# Fitting a minibinder to a short-chain dehydrogenase

How does a small protein grip a surface that is part oil and part hydrogen bond? Our site offers nonpolar side chains on helices and strands, interspersed with polar backbone groups and a few charges. A binder has to cover the greasy parts while finding partners for the polar groups it takes away from water.

The target is the rosid protein short-chain dehydrogenase TIC 32, chloroplastic-like, possibly just one domain of it.

Target sequence: EVTQGIDGTGFTAIVTGASSGIGAETTRVLALRGVHVIMAVRNVDAGRSVKEAILKELPSAKIDVMELDLSSMASVRKFVLDYQSSALPLNLLM

Our starting minibinder, 64 residues long: SDSDEDEERIRRNMRLIASLIKGPEEIIIISPLSGGRFLVEIIDDNPRTYIMDEEEFRRFLESL

Structure prediction before any mutation:
Amino acid sequence: EVTQGIDGTGFTAIVTGASSGIGAETTRVLALRGVHVIMAVRNVDAGRSVKEAILKELPSAKIDVMELDLSSMASVRKFVLDYQSSALPLNLLM
Amino acid sequence: SDSDEDEERIRRNMRLIASLIKGPEEIIIISPLSGGRFLVEIIDDNPRTYIMDEEEFRRFLESL
């Protein structure tokens, strides 16, 4: 059978601090390998700017931006709920 | 120190996220720490946590 996807399919990586230099480079390398990256950042606008810069170089990259403040329990709880809502398997609806 | 307390808070909240996020796919959580280190959590059937320096982290990324 023929491989149809990019290597690294089936992995999701959550990168905190992803709008900064090291976080942005981490995101780029993971996305290059076909990993779905969630950029968990305090400043969503900054995260979207990094995502856009990466997509210019890697048009097939799978990157989402989500707000996360690791110093705030409320932010952590919201992040988890938002993530679970987007990743909920369809079989739970039956 | 304040940086030690921030790091511990980050580790605690990362563990909380890891404990609450469960799915059929393998999930990797990566948090840069002070001093050029990285907290890496790999969530599958047997969750594992690593603290890596820059060289270890680069090798980890290359292994993916």
């Amino acid at each position: 059978e023929v491989t149809q996807g990019i290597d690294g399919t089936g992995f999701t990586a959550i990168v905190t601090g992803a709008s900064s230099g090291i976080g942005a480079e981490t995101t780029r390398v993971l996305a290059l390998r076909g990993v779905h990256v969630i950029m968990a950042v305090r400043n969503v606008d900054a995260g979207r700017s990094v995502k856009e810069a990466i997509l210019k170089e890697l048009p097939s990259a799978k990157i989402d931006v989500m707000e996360l403040d690791l110093s705030s329990m409320a932010s952590v709880r919201k992040f988890v709920l938002d993530y679970q809502s987007s990743a909920l398997p369809l079989n739970l609806l039956m | 120190s304040d940086s030690d307390e921030d790091e511990e808070r980050i580790r605690r909240n990362m563990r909380l996220i890891a404990s609450l996020i469960k799915g059929p796919e393998e999930i990797i959580i990566i948090s840069p720490l002070s001093g050029g280190r990285f907290l890496v959590e790999i969530i599958d059937d047997n969750p594992r946590t690593y603290i890596m320096d820059e060289e270890e982290f680069r090798r980890f990324l290359e292994s993916l």

Every structure and outcome here is computed, and none is confirmed by experiment. Each variant is made from the current lead, the best design so far, and compared with it. Residues belong to the binder unless I assign them to the target.

## 1. Glu25Gly

The predicted outcome of Glu25Gly is a gain in binding. The loop residue Glu25 hydrogen-bonds to target Thr12, whereas glycine makes no lasting contact. The binder shifts: Glu26 leaves target Phe11 and Thr12, while Met14, on the first helix, settles against target Thr16, Leu93 and Met94. Glycine's flexibility may let the binder exchange loop contacts for better nonpolar burial. This variant becomes the current lead.

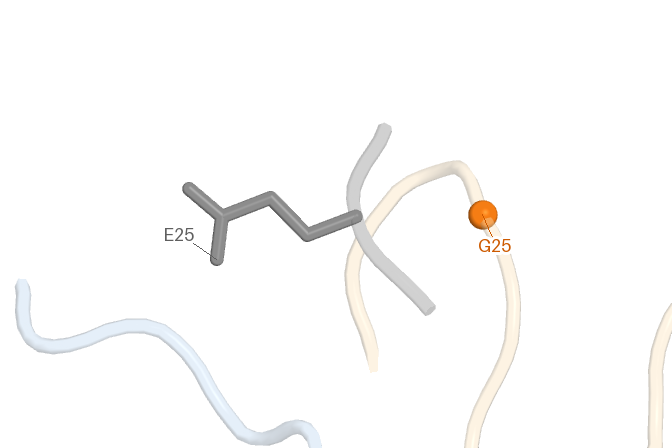
Glu25Gly, with the old binder laid onto the new pose, old in gray and new in orange; target residues would be blue, but none is close enough to draw. Only one of the repeated predictions is pictured each time, with dashes for its possible hydrogen bonds; the text goes by what most predictions agree on, which may be fewer bonds.

## 2. Ile27Leu and Leu64Ile

Our model suggests that Ile27Leu with Leu64Ile enhances recognition of the target. On the first strand, Ile27 rests against target Leu90, and leucine extends that contact to target Asn91 and Leu92. The terminal residue 64 meets target Phe11 either way. The wider contact points toward Leu27, though we cannot separate the mutations. We carry both forward.

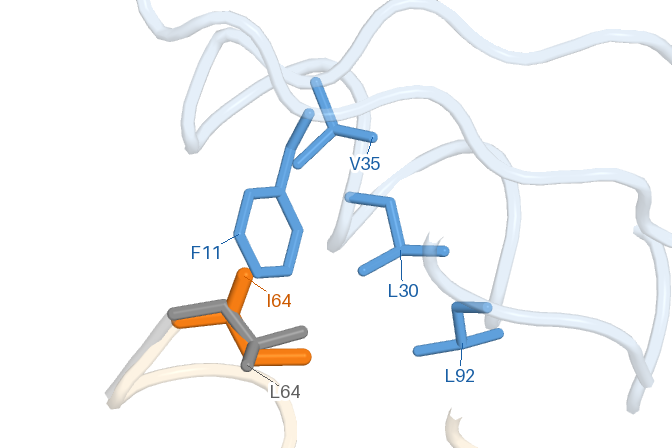
Leu64Ile with target Phe11, Leu30, Val35 and Leu92.

## 3. Phe57Leu, Arg58Leu and Leu61Ile

Phe57Leu, Arg58Leu and Leu61Ile versus the current lead: weaker predicted binding. All sit on the second helix. Phe57 lies against target Met94, which the smaller leucine only grazes. Leu58 gains contact with target Ile22 and Glu25, and position 61 keeps target Thr26, Val29 and Leu30. Perhaps the new packing cannot make up for the missing ring. The lead stands.

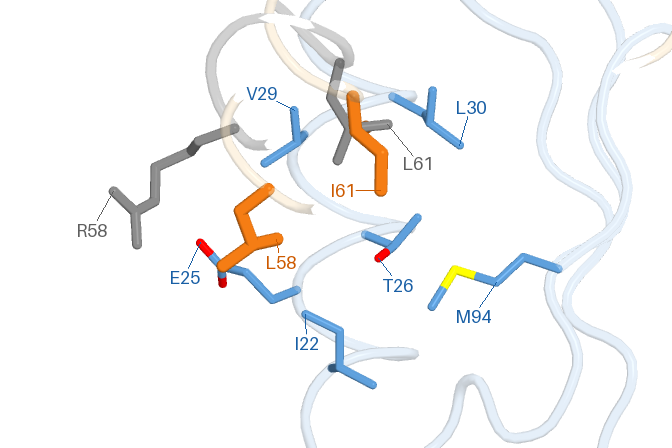
Leu61Ile and Arg58Leu with target Ile22, Glu25, Thr26, Val29 and Leu30.

## 4. Asn13Glu, Leu20Lys and Leu27Arg

We try Asn13Glu, Leu20Lys and Leu27Arg; modelled binding drops sharply. On the first helix, Asn13 hydrogen-bonds to the backbone of target Leu70, and glutamate, whose side chain lacks a donor, loses that bond. Lys20 preserves leucine's contacts with target Val80 and Gln84. Arg27 trades leucine's packing for a hydrogen bond to the backbone of target Leu90. Any of these new charges could be costly to bury, and we keep none.

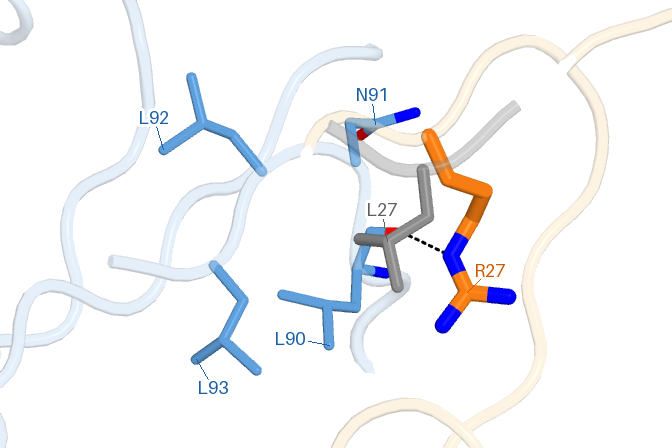
Leu27Arg with target Leu90, Asn91, Leu92 and Leu93.

## 5. Asn13Arg, Ser19Glu and Ile29Phe

The computed outcome of Asn13Arg, Ser19Glu and Ile29Phe is a gain in binding. Arginine is long and rich in donors: it keeps the bond to the backbone of target Leu70, adds one to that of target Ser71, and lies along target Leu70 and Met73. On the first strand, Phe29 presses against target Leu93, which isoleucine only brushes. Position 19 has no lasting contact before or after. Arg13 and Phe29 are plausible contributors, but the credit belongs to the set, and all three enter the lead.

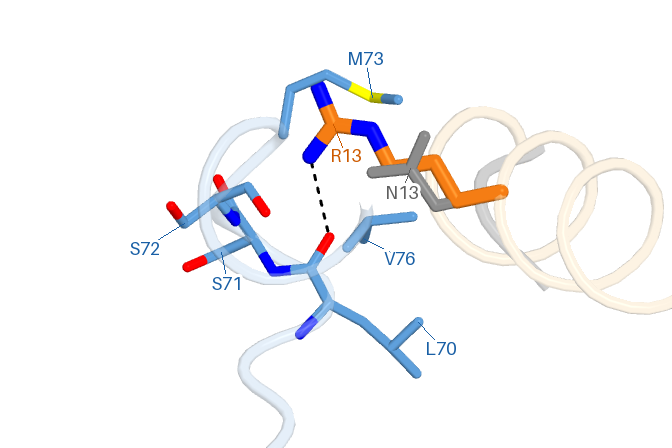
Asn13Arg with target Leu70, Ser71, Met73 and Val76.

## 6. Lys22Ser

Our model suggests that Lys22Ser severely hinders recognition. This loop lysine only skims target Leu90, and serine has no steady partner. The contacts do not explain so large a loss. We keep lysine.

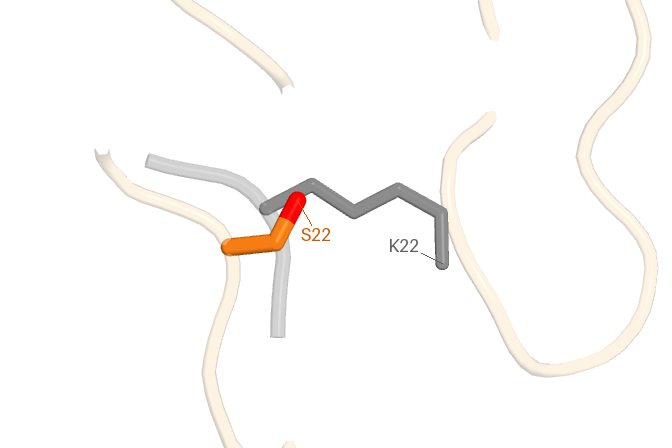
Lys22Ser, with no target residue near enough to draw.

## 7. Phe38Tyr

Phe38Tyr versus the current lead: about equivalent in predicted binding. Either ring, projecting from the second strand, rests on target Ile22. The added hydroxyl apparently offers little and costs little, so phenylalanine stays.

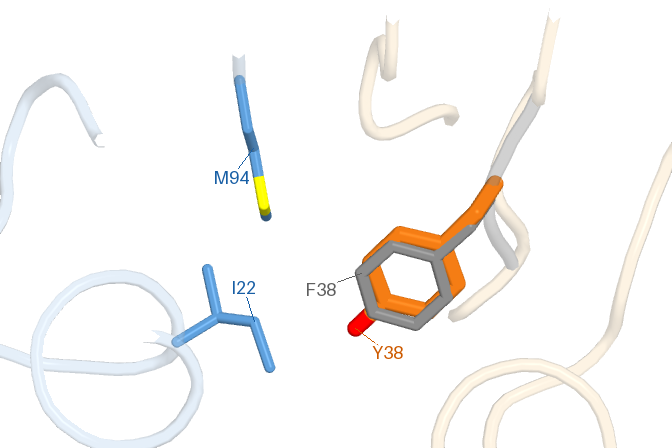
Phe38Tyr with target Ile22 and Met94.

## 8. Glu26Phe

We try Glu26Phe; binding falls steeply, according to the model. In its loop, Glu26 hardly reaches target Leu90 and Asn91. Phe26 instead meets target Phe11 and pairs its backbone with target Gly10 and Thr12. But the binder moves, and Met14 loses target Thr16, Leu93 and Met94. The local gain seems to cost more valuable packing elsewhere, and the lead is unchanged.

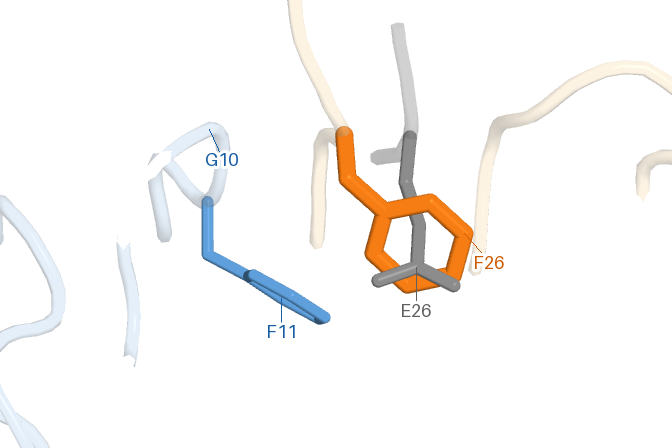
Glu26Phe with target Gly10 and Phe11, the old binder laid onto the new pose.

## 9. Pro32Arg, Asp53Ser and Leu61Ile

The predicted outcome of Pro32Arg, Asp53Ser and Leu61Ile is a large loss of binding. Position 32, on the first strand, makes only glancing contacts either way, loop position 53 has no steady partner, and Ile61 keeps leucine's neighbors. Met14 does lose target Thr16, but the contacts explain little. Removing proline's backbone constraint may matter. We leave this variant behind.

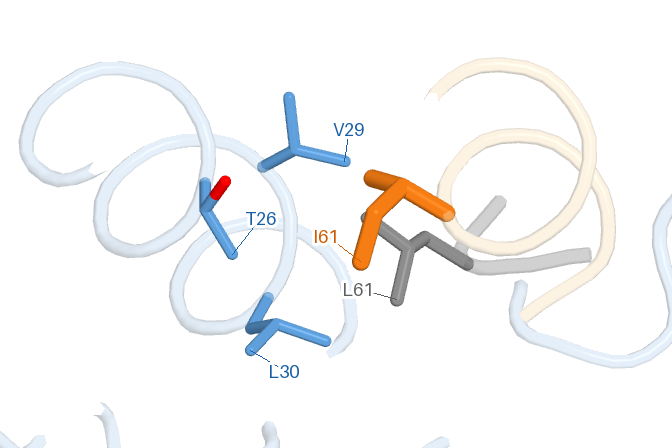
Leu61Ile with target Thr26, Val29 and Leu30.

## 10. Asp2Asn and Arg58Leu

Our model suggests that Asp2Asn with Arg58Leu has no real effect on recognition. Neither residue at position 2 engages the target. In the current lead, Arg58 forms a salt bridge with target Glu25. Leucine gives that up for light contacts, while Glu54 picks up target Ile22. The bridge thus appears dispensable, perhaps because water competes for both charges. The lead stays.

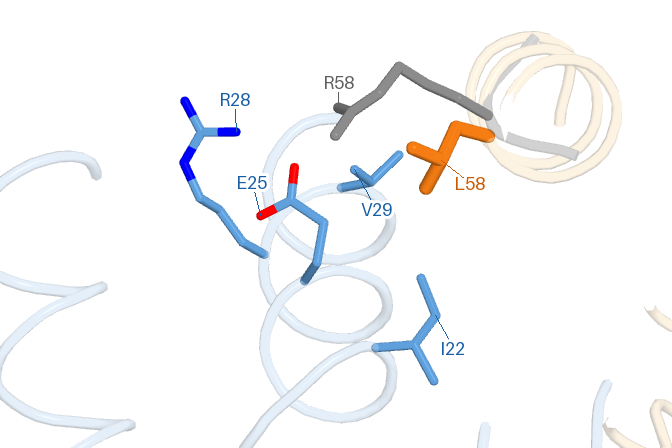
Arg58Leu with target Ile22, Glu25, Arg28 and Val29.

## 11. Glu55Arg, Arg58Leu and Leu61Ile

Glu55Arg, Arg58Leu and Leu61Ile versus the current lead: weaker, by prediction. Position 55 remains without a steady partner, Leu58 exchanges the salt bridge for packing against target Ile22, and position 61 loses target Thr26. Since the previous variant tolerates Leu58, I suspect isoleucine, whose branch near the backbone suits helices less well. The charge reversal at 55 could also contribute. None is kept.

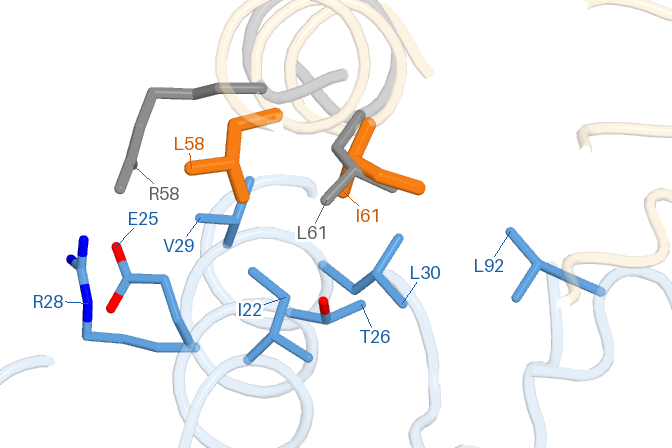
Leu61Ile and Arg58Leu with target Ile22, Glu25, Thr26, Val29 and Leu30.

## 12. Phe57Leu

We try Phe57Leu alone; modelled binding drops. The ring now spans target Ile22 and Met94, while leucine holds only the methionine. One helical turn away, Leu61 loses target Val29 and Leu30. Phe57 may therefore both cover a nonpolar patch and help seat its helix, and it stays.

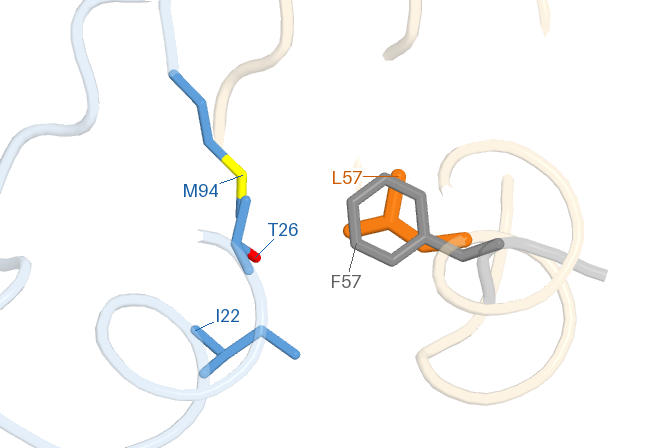
Phe57Leu with target Ile22, Thr26 and Met94.

## 13. Leu20Arg and Leu61Ile

The expected outcome of Leu20Arg with Leu61Ile is a loss of binding. Arg20 retains target Val80 and Gln84. Ile61 loses target Thr26, although its backbone gains a hydrogen bond to target Arg33. The binder also shifts, separating Arg13 from target Ser71 and Met14 from target Thr16 and Leu70. That loosening may explain the loss, though either mutation could cause it. We keep neither.

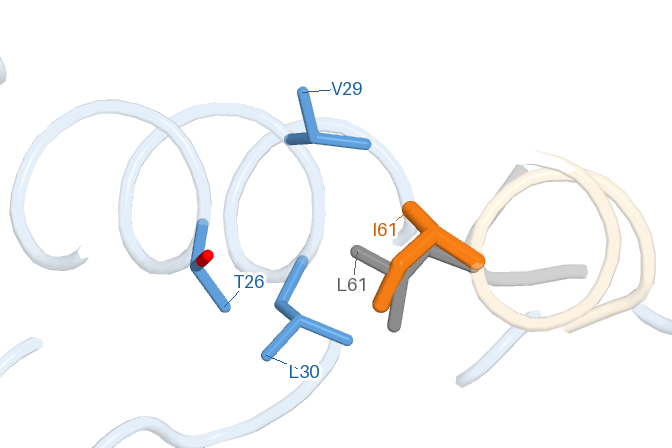
Leu61Ile with target Thr26, Val29 and Leu30.

## 14. Leu27Gly and Ile30Val

Our model suggests that Leu27Gly with Ile30Val greatly hinders recognition. In the lead, Leu27 covers target Leu90 through Leu92, while Ile30 contacts target Leu92 and Met94 and pairs its backbone with target Leu93. The variant cannot be placed reliably, so its contacts are unknown. Glycine removes a side chain and favors strands poorly, which might undermine the pairing. The lead holds.

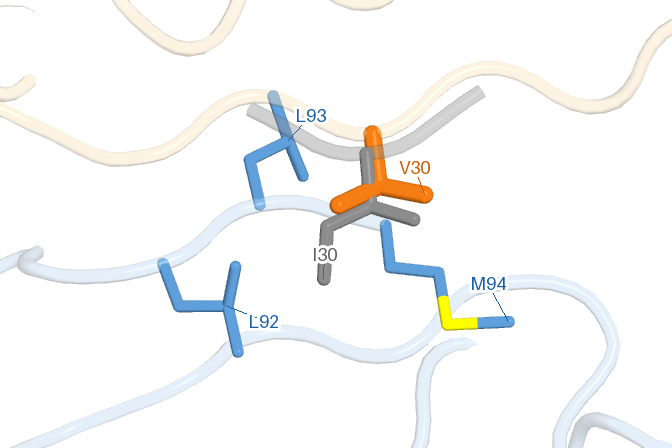
Ile30Val with target Leu92, Leu93 and Met94.

## 15. Glu26Tyr

Glu26Tyr versus the current lead: weaker computed binding. Like phenylalanine, tyrosine replaces glutamate's faint contacts with packing against target Phe11 and backbone bonds to target Gly10 and Thr12. Again the binder shifts, and Met14 leaves target Thr16, Leu93 and Met94. Both rings seem to draw the binder into a poorer arrangement, so glutamate remains.

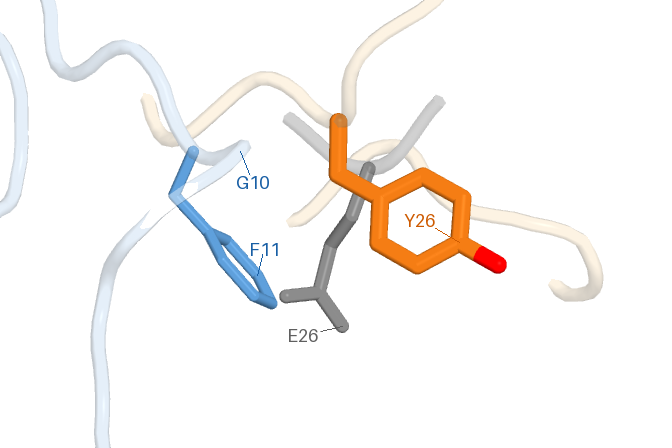
Glu26Tyr with target Gly10 and Phe11, the old binder laid onto the new pose.

## 16. Ile30Leu and Glu62Gln

We try Ile30Leu with Glu62Gln; predicted binding falls. Leu30 keeps isoleucine's packing and strand pairing, and the backbone at 62 still bonds to target Arg33. Elsewhere, Pro32 gains target Met94 and Leu61 loses target Leu30. The contacts give no clear cause, although isoleucine's greater preference for strands could matter. Neither mutation advances.

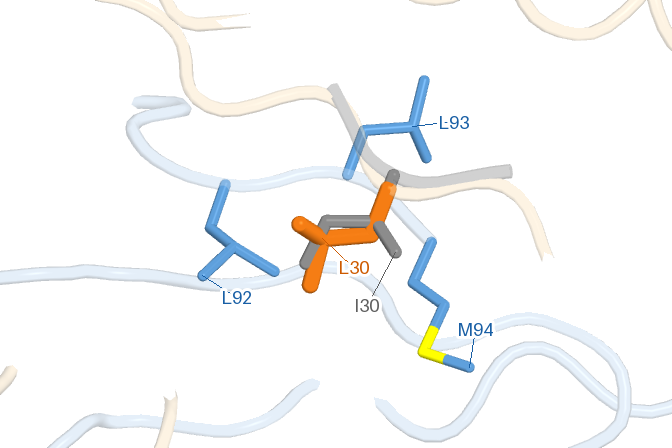
Ile30Leu with target Leu92, Leu93 and Met94.

## 17. Phe29Val and Ile64Tyr

The modelled outcome of Phe29Val with Ile64Tyr is a large loss of binding. Valine scarcely reaches target Leu93, where the ring sits firmly. Tyr64 keeps target Phe11 and adds a backbone bond to target Gly8, while Ile10 loses target Leu70. Reduced bulk at 29 is a reasonable suspect, but we cannot clear tyrosine. The lead is retained.

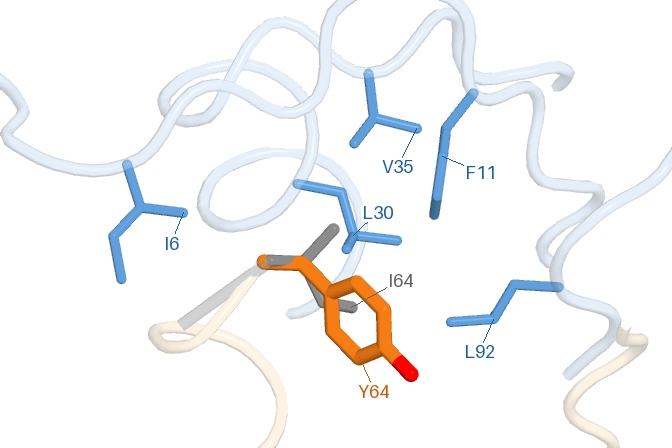
Ile64Tyr with target Ile6, Phe11, Leu30, Val35 and Leu92.

## 18. Leu16Phe, Leu20Glu and Leu27Gln

Our model suggests that Leu16Phe, Leu20Glu and Leu27Gln together hinder recognition. On the first helix, Phe16 covers target Met73, Val76 and Val80, where leucine only grazes the methionine. Glu20 keeps its predecessor's contacts. Gln27, however, abandons target Leu90 through Leu92, and in the shifted complex Met14 loses target Leu93 and Met94. Lost packing along the target strand may outweigh any benefit from the new ring. The lead stands.

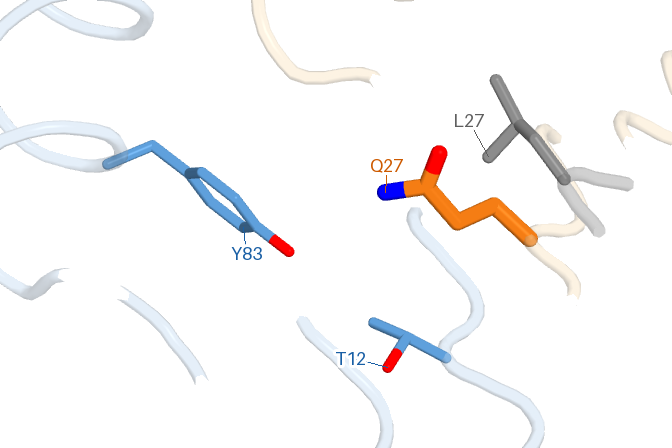
Leu27Gln with target Thr12 and Tyr83, the old binder laid onto the new pose.

## What this target wants

The best design overall is variant 5, predicted to bind far better than the start, with a confidently modelled interface. It carries Asn13Arg, Ser19Glu, Glu25Gly, Ile27Leu, Ile29Phe and Leu64Ile.

Final sequence: SDSDEDEERIRRRMRLIAELIKGPGELIFISPLSGGRFLVEIIDDNPRTYIMDEEEFRRFLESI

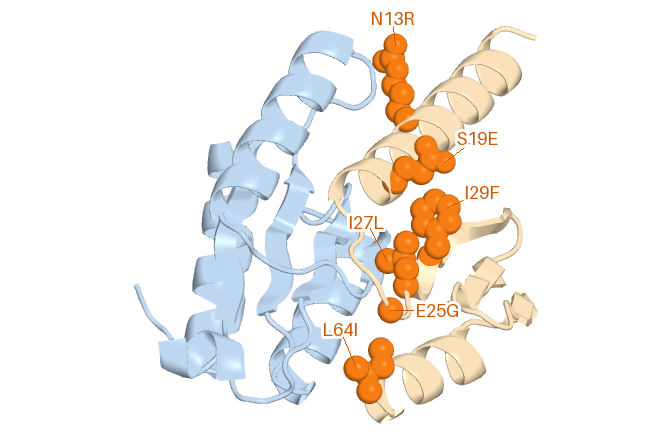
The whole final complex, with the target pale blue, the binder pale orange and side chains that differ from the start as orange spheres.

The predictions favor a nonpolar binder strand laid along target Leu90 through Met94. Ile28 and Ile30 supply the backbone pairing, with leucine at 27 and an aromatic ring at 29 adding packing. On the first helix, they favor a long hydrogen-bond donor at 13 for the backbone of target Leu70 and Ser71, and Met14 reaching target Thr16, Leu93 and Met94. Nonpolar residues at 17, 20 and 21 cover target Val76, Val80 and Tyr83. On the second helix, they favor Phe57 across target Ile22 and Met94, and Leu61 against target Thr26, Val29 and Leu30. The salt bridge at 58 seems optional, and either phenylalanine or tyrosine serves at 38. In the loop before the first strand, they prefer Gly25 and, for unexplained reasons, Lys22.

As for what to avoid, the predictions for single mutations argue against aromatic rings at 26, serine at 22 and leucine at 57. More tentatively, since these come only in combinations, they disfavor polar residues or glycine at 27, charges at 20, valine at 29 and isoleucine at 61. Above all, they favor keeping the strand and Met14 seated over gaining a contact that pulls them away.